Biochemist: The target is a bacterial cytoplasmic protein, possibly one domain of it: MKGPWTSSGVETFKVVVGTGVIKLFIPECRSLKEKRAVIRRVISRVRHGFNVSMAEVGENDAWKRCTLGFAIVGNDRGHIDATMNAVMKCVDSLRLADIIDAKMEMINLSVIGGDQYLQEGKFDES

The starting nanobody, numbered sequentially along its chain, is: EVQLVESGGGVVQPGGSLRLSCVASRITVSGRWMAWYRQTPGNQRDWLATIFIDGDTGYADSVKGRFTVSRDNAKNTVYLQMNSLRPEDTALYYCRDLNYGYWGQGTLVTVSS

Structural biologist: All structures and binding outcomes here are computed predictions, and none has been measured.

Biochemist: Round one makes L98D and Y100W in the binder's CDR3. What happens?

Structural biologist: The pair is predicted to impair binding greatly. Binder Leu98 originally rests against target Asp101, and Tyr100 against target Met104. An aspartate at 98 could repel Asp101, but the variant has no reliable pose, and neither swap can be singled out.

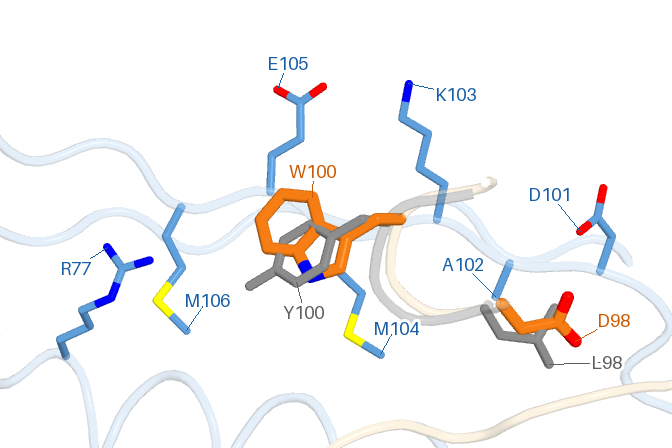
L98D and Y100W are overlaid on the earlier pose near target Asp101 and Met104, with old side chains gray, new ones orange and target residues blue. These views use one predicted model apiece and draw its polar contacts as dashes; a bond that most other predictions lack is treated as absent in the text.

Biochemist: What about I53R and D56W in CDR2?

Structural biologist: The calculation disfavors them. In the starting design, Ile53 lies against target Asn85 and Asp56 forms a salt bridge with target Lys89. Tryptophan cannot supply that charge, and arginine adds a positive one nearby, though the placement of both is uncertain.

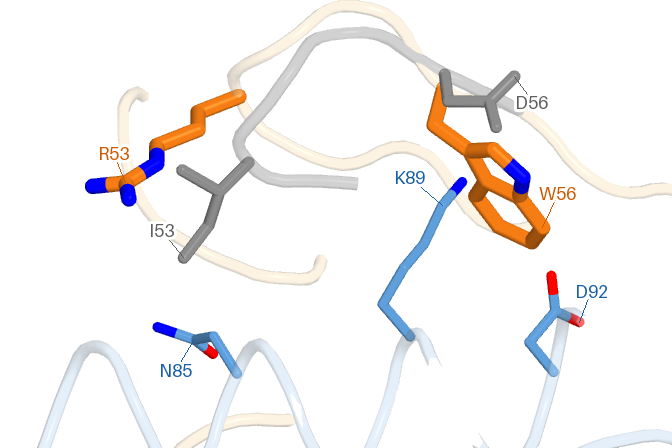
I53R and D56W are overlaid on the earlier pose beside target Asn85, Lys89 and Asp92.

Biochemist: And I53V in CDR2 with Y100K in CDR3?

Structural biologist: Binding is predicted to suffer. Valine shortens the side chain meeting target Asn85, while lysine replaces the ring against target Met104 with a flexible, charged chain. Without a trustworthy pose, the cause stays open.

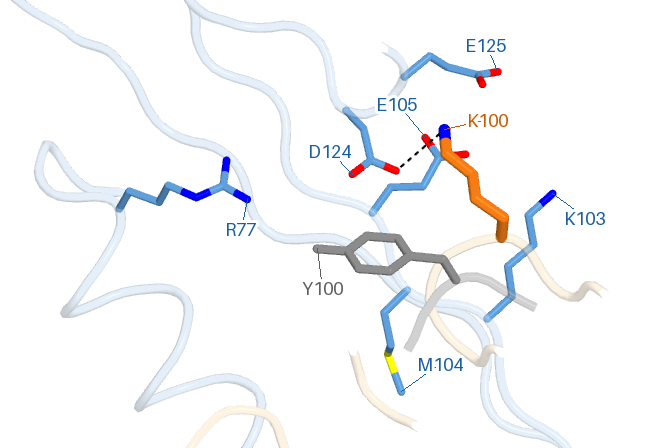
Y100K is shown near target Lys103, Met104 and Glu105.

Biochemist: How do D56F and N99A fare, again one in each loop?

Structural biologist: They are disfavored. Phenylalanine gives up the charge that pairs with target Lys89. Binder Asn99 touches target Met104 and shares a backbone hydrogen bond with it, which alanine could in principle keep, but the model cannot place this variant with confidence.

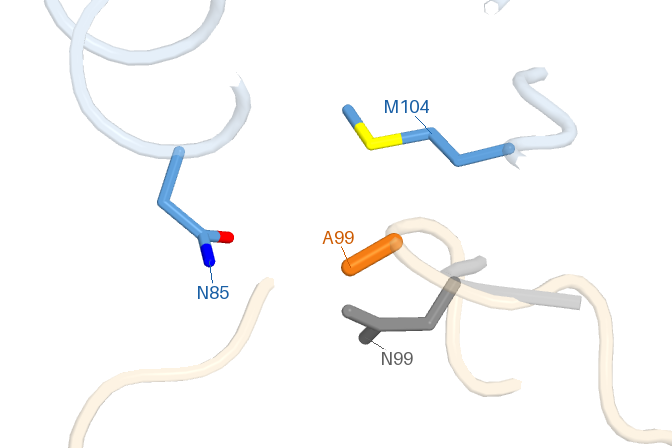
N99A is shown with target Asn85 and Met104.

Biochemist: Next come N99R and Y100H, side by side in CDR3.

Structural biologist: These are predicted to impair binding. Both original residues contact target Met104, and a long cation beside a smaller, more polar ring may suit that greasy side chain less well. That is conjecture, as the new arrangement is unresolved.

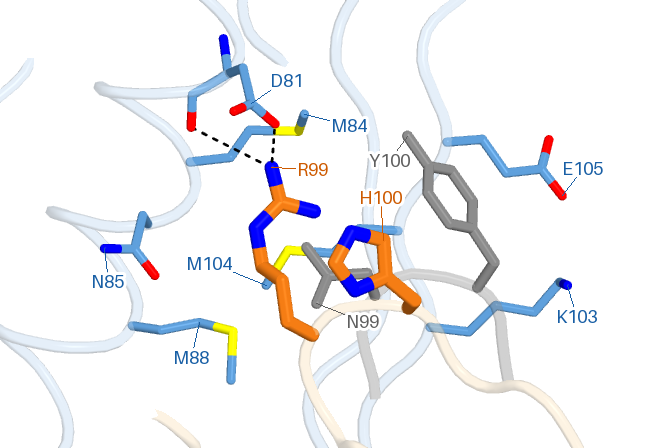
N99R and Y100H are shown near target Asp81, Asn85 and Met104.

Biochemist: What does L98Y do alongside Y100W?

Structural biologist: The calculation goes against this combination. It enlarges the side chains facing target Asp101 and Met104, with no dependable pose resulting. The setback is smaller than with L98D and the same tryptophan, suggesting that aspartate is the less welcome residue at 98.

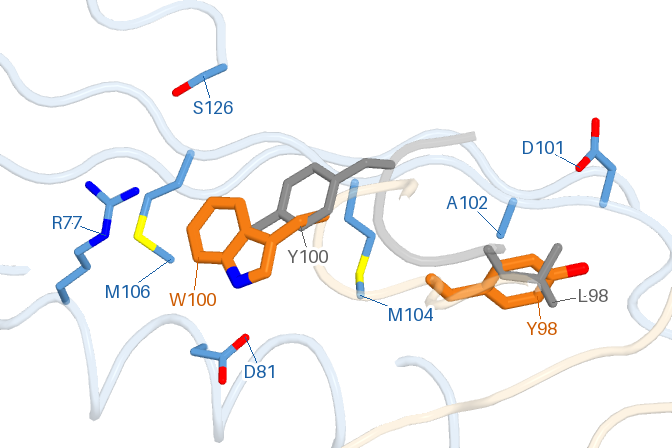
L98Y and Y100W are overlaid on the earlier pose near target Asp101, Ala102 and Met104.

Biochemist: Suppose Y100W is paired with F52W in CDR2.

Structural biologist: That is disfavored too. Bulkier rings replace Phe52, which lies against target Asp92, and Tyr100, which meets target Met104. Their new contacts cannot be established. Y100W recurs in these setbacks, but always with a partner, so its own cost is unknown.

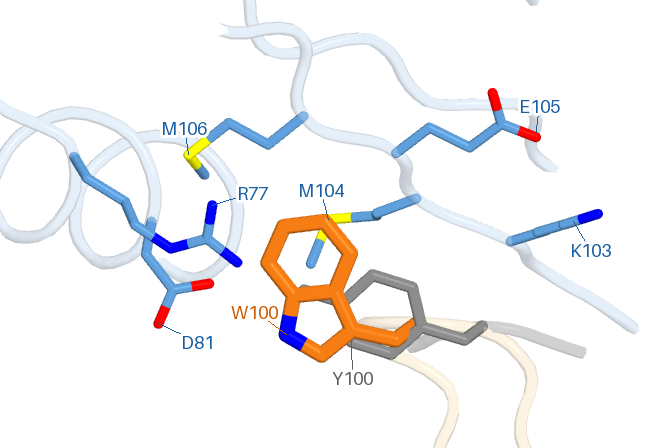
Y100W is shown near target Lys103, Met104 and Met106.

Biochemist: And L98F with G101D, both in CDR3?

Structural biologist: The prediction is weaker binding. Phenylalanine adds bulk where Leu98 meets target Asp101. Binder Gly101 only grazes target Lys103, so an aspartate might reach that lysine, but it also restricts the backbone. The pose is too uncertain to distinguish these effects.

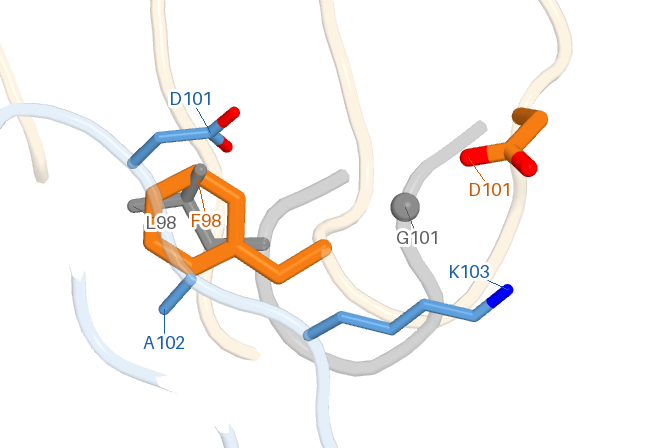
L98F and G101D are shown with target Asp101, Ala102 and Lys103.

Biochemist: Round nine makes F52Q and D56I in CDR2.

Structural biologist: Together they are predicted to improve binding greatly, and become the running best. Where Phe52 simply leans on target Asp92, Gln52 hydrogen-bonds to both Asp92 and Lys89. Its amide can donate to the acid and accept from the amine, a plausible fit for this charged helix face.

Ile56 gives up the salt bridge and only brushes Lys89. Binder Trp33 loses its hydrogen bond to target Asn85 but gains contact with target Ile99. Glutamine is the likelier contributor, although the swaps come together.

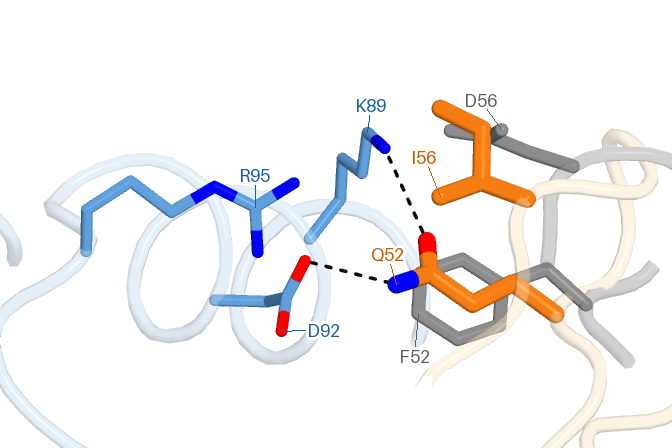
F52Q and D56I are shown with target Lys89, Asp92 and Arg95.

Biochemist: From that design, what about Q52L and Y100S?

Structural biologist: They are strongly disfavored. The binder shifts, and Leu52 lands against target Asp81 and Asn85, without glutamine's hydrogen bonds. In the running best, Tyr100 hydrogen-bonds to Asp81 and touches target Met104, whereas Ser100 finds no lasting partner.

Binder Trp33, Trp47 and Ile53 also lose contacts with target Ile99, Asp98 and Asn85, respectively. Either swap could drive the shift, and both are dropped.

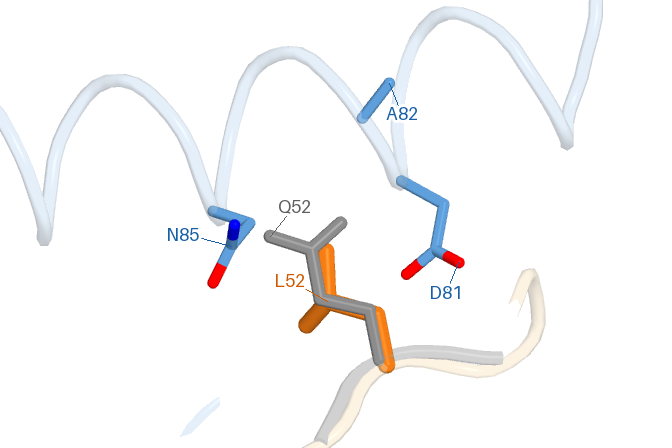
Q52L is shown near target Asp81, Ala82 and Asn85, with the old binder overlaid on the new pose.

Biochemist: How about R32H in CDR1 with I56D in CDR2?

Structural biologist: The calculation favors them, giving a new running best. Neither arginine nor histidine at 32 holds a steady target contact. The restored Asp56 replaces isoleucine's glancing touch with salt bridges to target Lys89 and Arg95, though it sits near the like-charged target Asp92. Binder Tyr100 loses contact with target Met104.

Charge pairing plausibly explains the gain, but His32 may help indirectly. Evidently the earlier advance does not require Ile56.

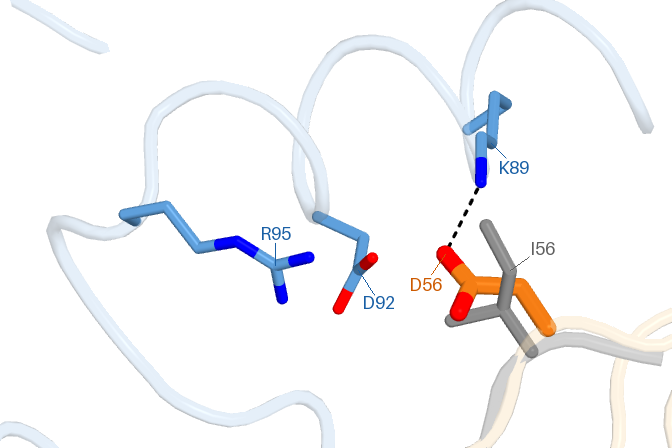
I56D is shown with target Lys89, Asp92 and Arg95.

Biochemist: What does N99H do alone in CDR3?

Structural biologist: Predicted binding is essentially unchanged, so Asn99 stays. Histidine trades a hydrogen bond with target Asn85 for one with target Asp81, and rests against target Met104 while keeping their backbone bond. Binder Arg96 and Leu98 lose hydrogen bonds to the backbone of target Ala102 and Lys103, respectively. Gains and losses appear to cancel.

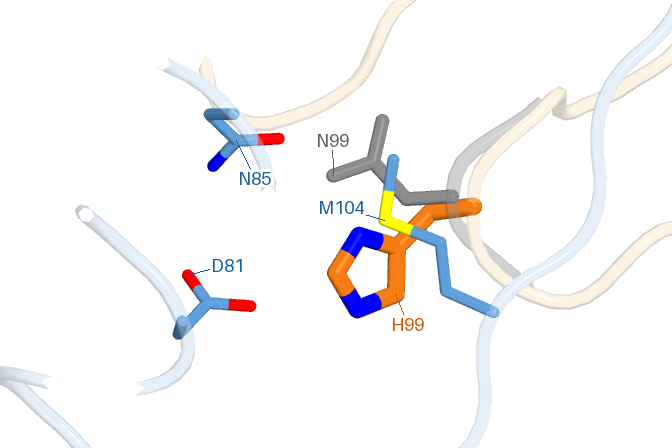
N99H is shown with target Asp81, Asn85 and Met104.

Biochemist: And N99H together with D54N in CDR2?

Structural biologist: That pair is predicted to impair binding. Asp54 forms a salt bridge with target Lys89, which neutral Asn54 scarcely reaches. His99 again bonds to target Asp81 and Met104, and the same two bonds to the target's strand disappear.

Since N99H alone makes little difference, the lost charge at 54 is the likely cause. New contacts from binder Arg96 and Leu98 to target Asp101 do not make up for it.

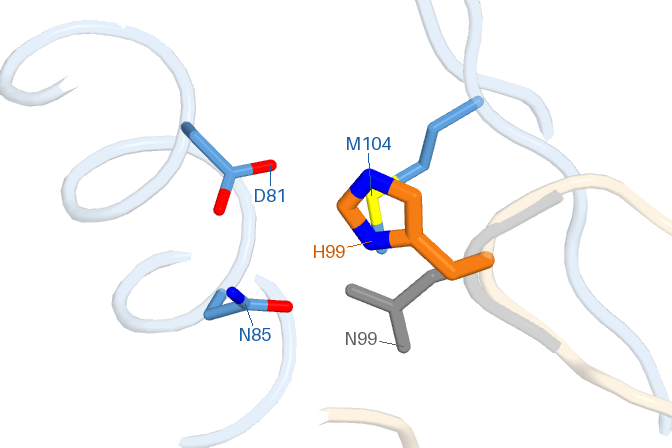
N99H, from the variant also carrying D54N, is shown with target Asp81, Asn85 and Met104.

Biochemist: Round fourteen is G58R, in CDR2.

Structural biologist: This swap is predicted to improve binding and joins the running best. Gly58 has no consistent target contact, whereas Arg58 reaches target Asp92 and forms a salt bridge. The unfavorable approach of binder Asp56 to Asp92 also disappears. Arginine does come near target Lys89 and Arg95, both positive, but the benefits apparently outweigh that repulsion.

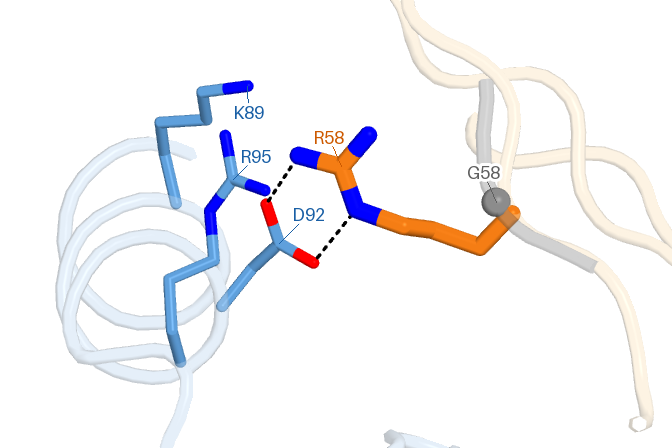
G58R is shown with target Lys89, Asp92 and Arg95.

Biochemist: What follows from G31A in CDR1 and N99G in CDR3?

Structural biologist: The calculation is indifferent, so neither is kept. Gly31 skims target Asn85, while Ala31 bonds to it through the backbone. Gly99 loses asparagine's bond to Asn85 and its packing against target Met104, yet retains the backbone bond to Met104.

Binder His32, Trp33 and Arg96 gain contacts with target Asp81, Asp92 and Asp101, respectively, perhaps offsetting the loss of the bonds to target Ala102 and Lys103.

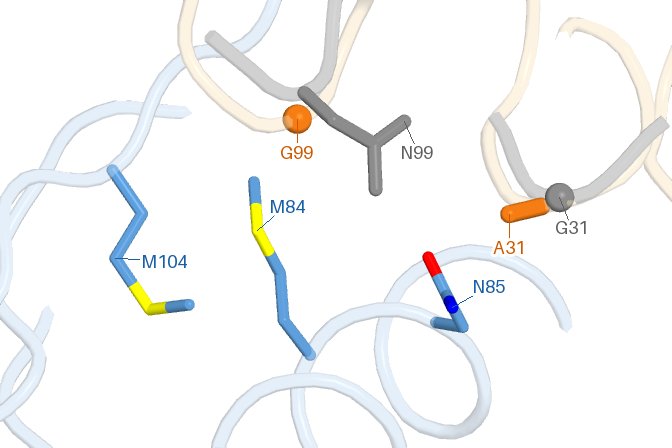
G31A and N99G are shown with target Met84, Asn85 and Met104.

Biochemist: And I53V by itself?

Structural biologist: Predicted binding holds about level, and Ile53 remains. The shorter valine keeps only slight contact with target Asn85. Binder Gly31 gains a backbone bond to Asn85, Tyr100 bonds to target Asp81, and Asn99 moves its packing from target Met104 to Met84, while Arg96 loses its bond to target Ala102. Isoleucine's extra carbon seems dispensable here.

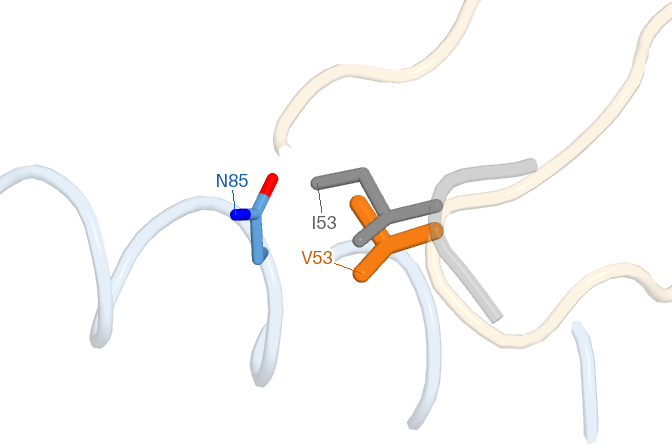
I53V is shown with target Asn85.

Biochemist: What about G31Y with N99Y?

Structural biologist: They are neither favored nor disfavored, and the running best stands. Tyr31 loses even glycine's faint contact with target Asn85. Tyr99 gives up the Asn85 bond but hydrogen-bonds to target Asp81, spreads across Asp81, Met84 and Met104, and keeps the Met104 backbone bond. The bonds to target Ala102 and Lys103 are lost again, which may be why the broader contact brings no gain.

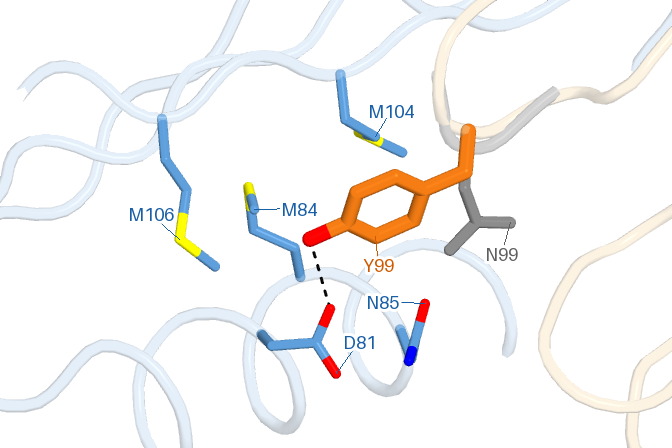
N99Y is shown with target Asp81, Met84, Asn85 and Met104.

Biochemist: Which design comes out best overall?

Structural biologist: The one from round fourteen, carrying R32H, F52Q and G58R, with Asp56 restored. It has a confidently modelled interface and is predicted to bind far better than the start: EVQLVESGGGVVQPGGSLRLSCVASRITVSGHWMAWYRQTPGNQRDWLATIQIDGDTRYADSVKGRFTVSRDNAKNTVYLQMNSLRPEDTALYYCRDLNYGYWGQGTLVTVSS

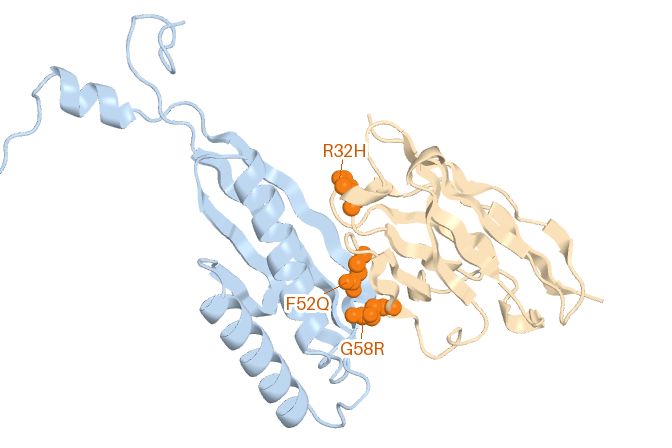
The final complex shows the target in pale blue and the binder in pale orange, with side chains that differ from the start as orange spheres.

Biochemist: So what does this target want from a binder?

Structural biologist: The predictions favor polar and charged CDR2 side chains matched to the target's helix. Binder Gln52 bridges target Lys89 and Asp92, acids at 54 and 56 pair with Lys89, and Arg58 pairs with Asp92.

Aromatic residues support that network, though none of these is varied. Binder Trp33 covers target Met88, Lys89 and Ile99, Trp47 rests on target Asp98 and Ile100, and Tyr37 hydrogen-bonds to Ile100 and target Asp101.

Along the target's strand, binder Arg96 pairs with Asp101 and bonds to Ala102, while Leu98 and Asn99 make backbone bonds to Lys103 and Met104. Position 99 tolerates several side chains in the later designs, and valine serves at 53.

The calculations argue against neutralizing Asp54 or putting an acid at 98. Hydrophobic replacements at 52, and replacing Leu98 or Tyr100 generally, also look unpromising, although that evidence comes entirely from paired swaps.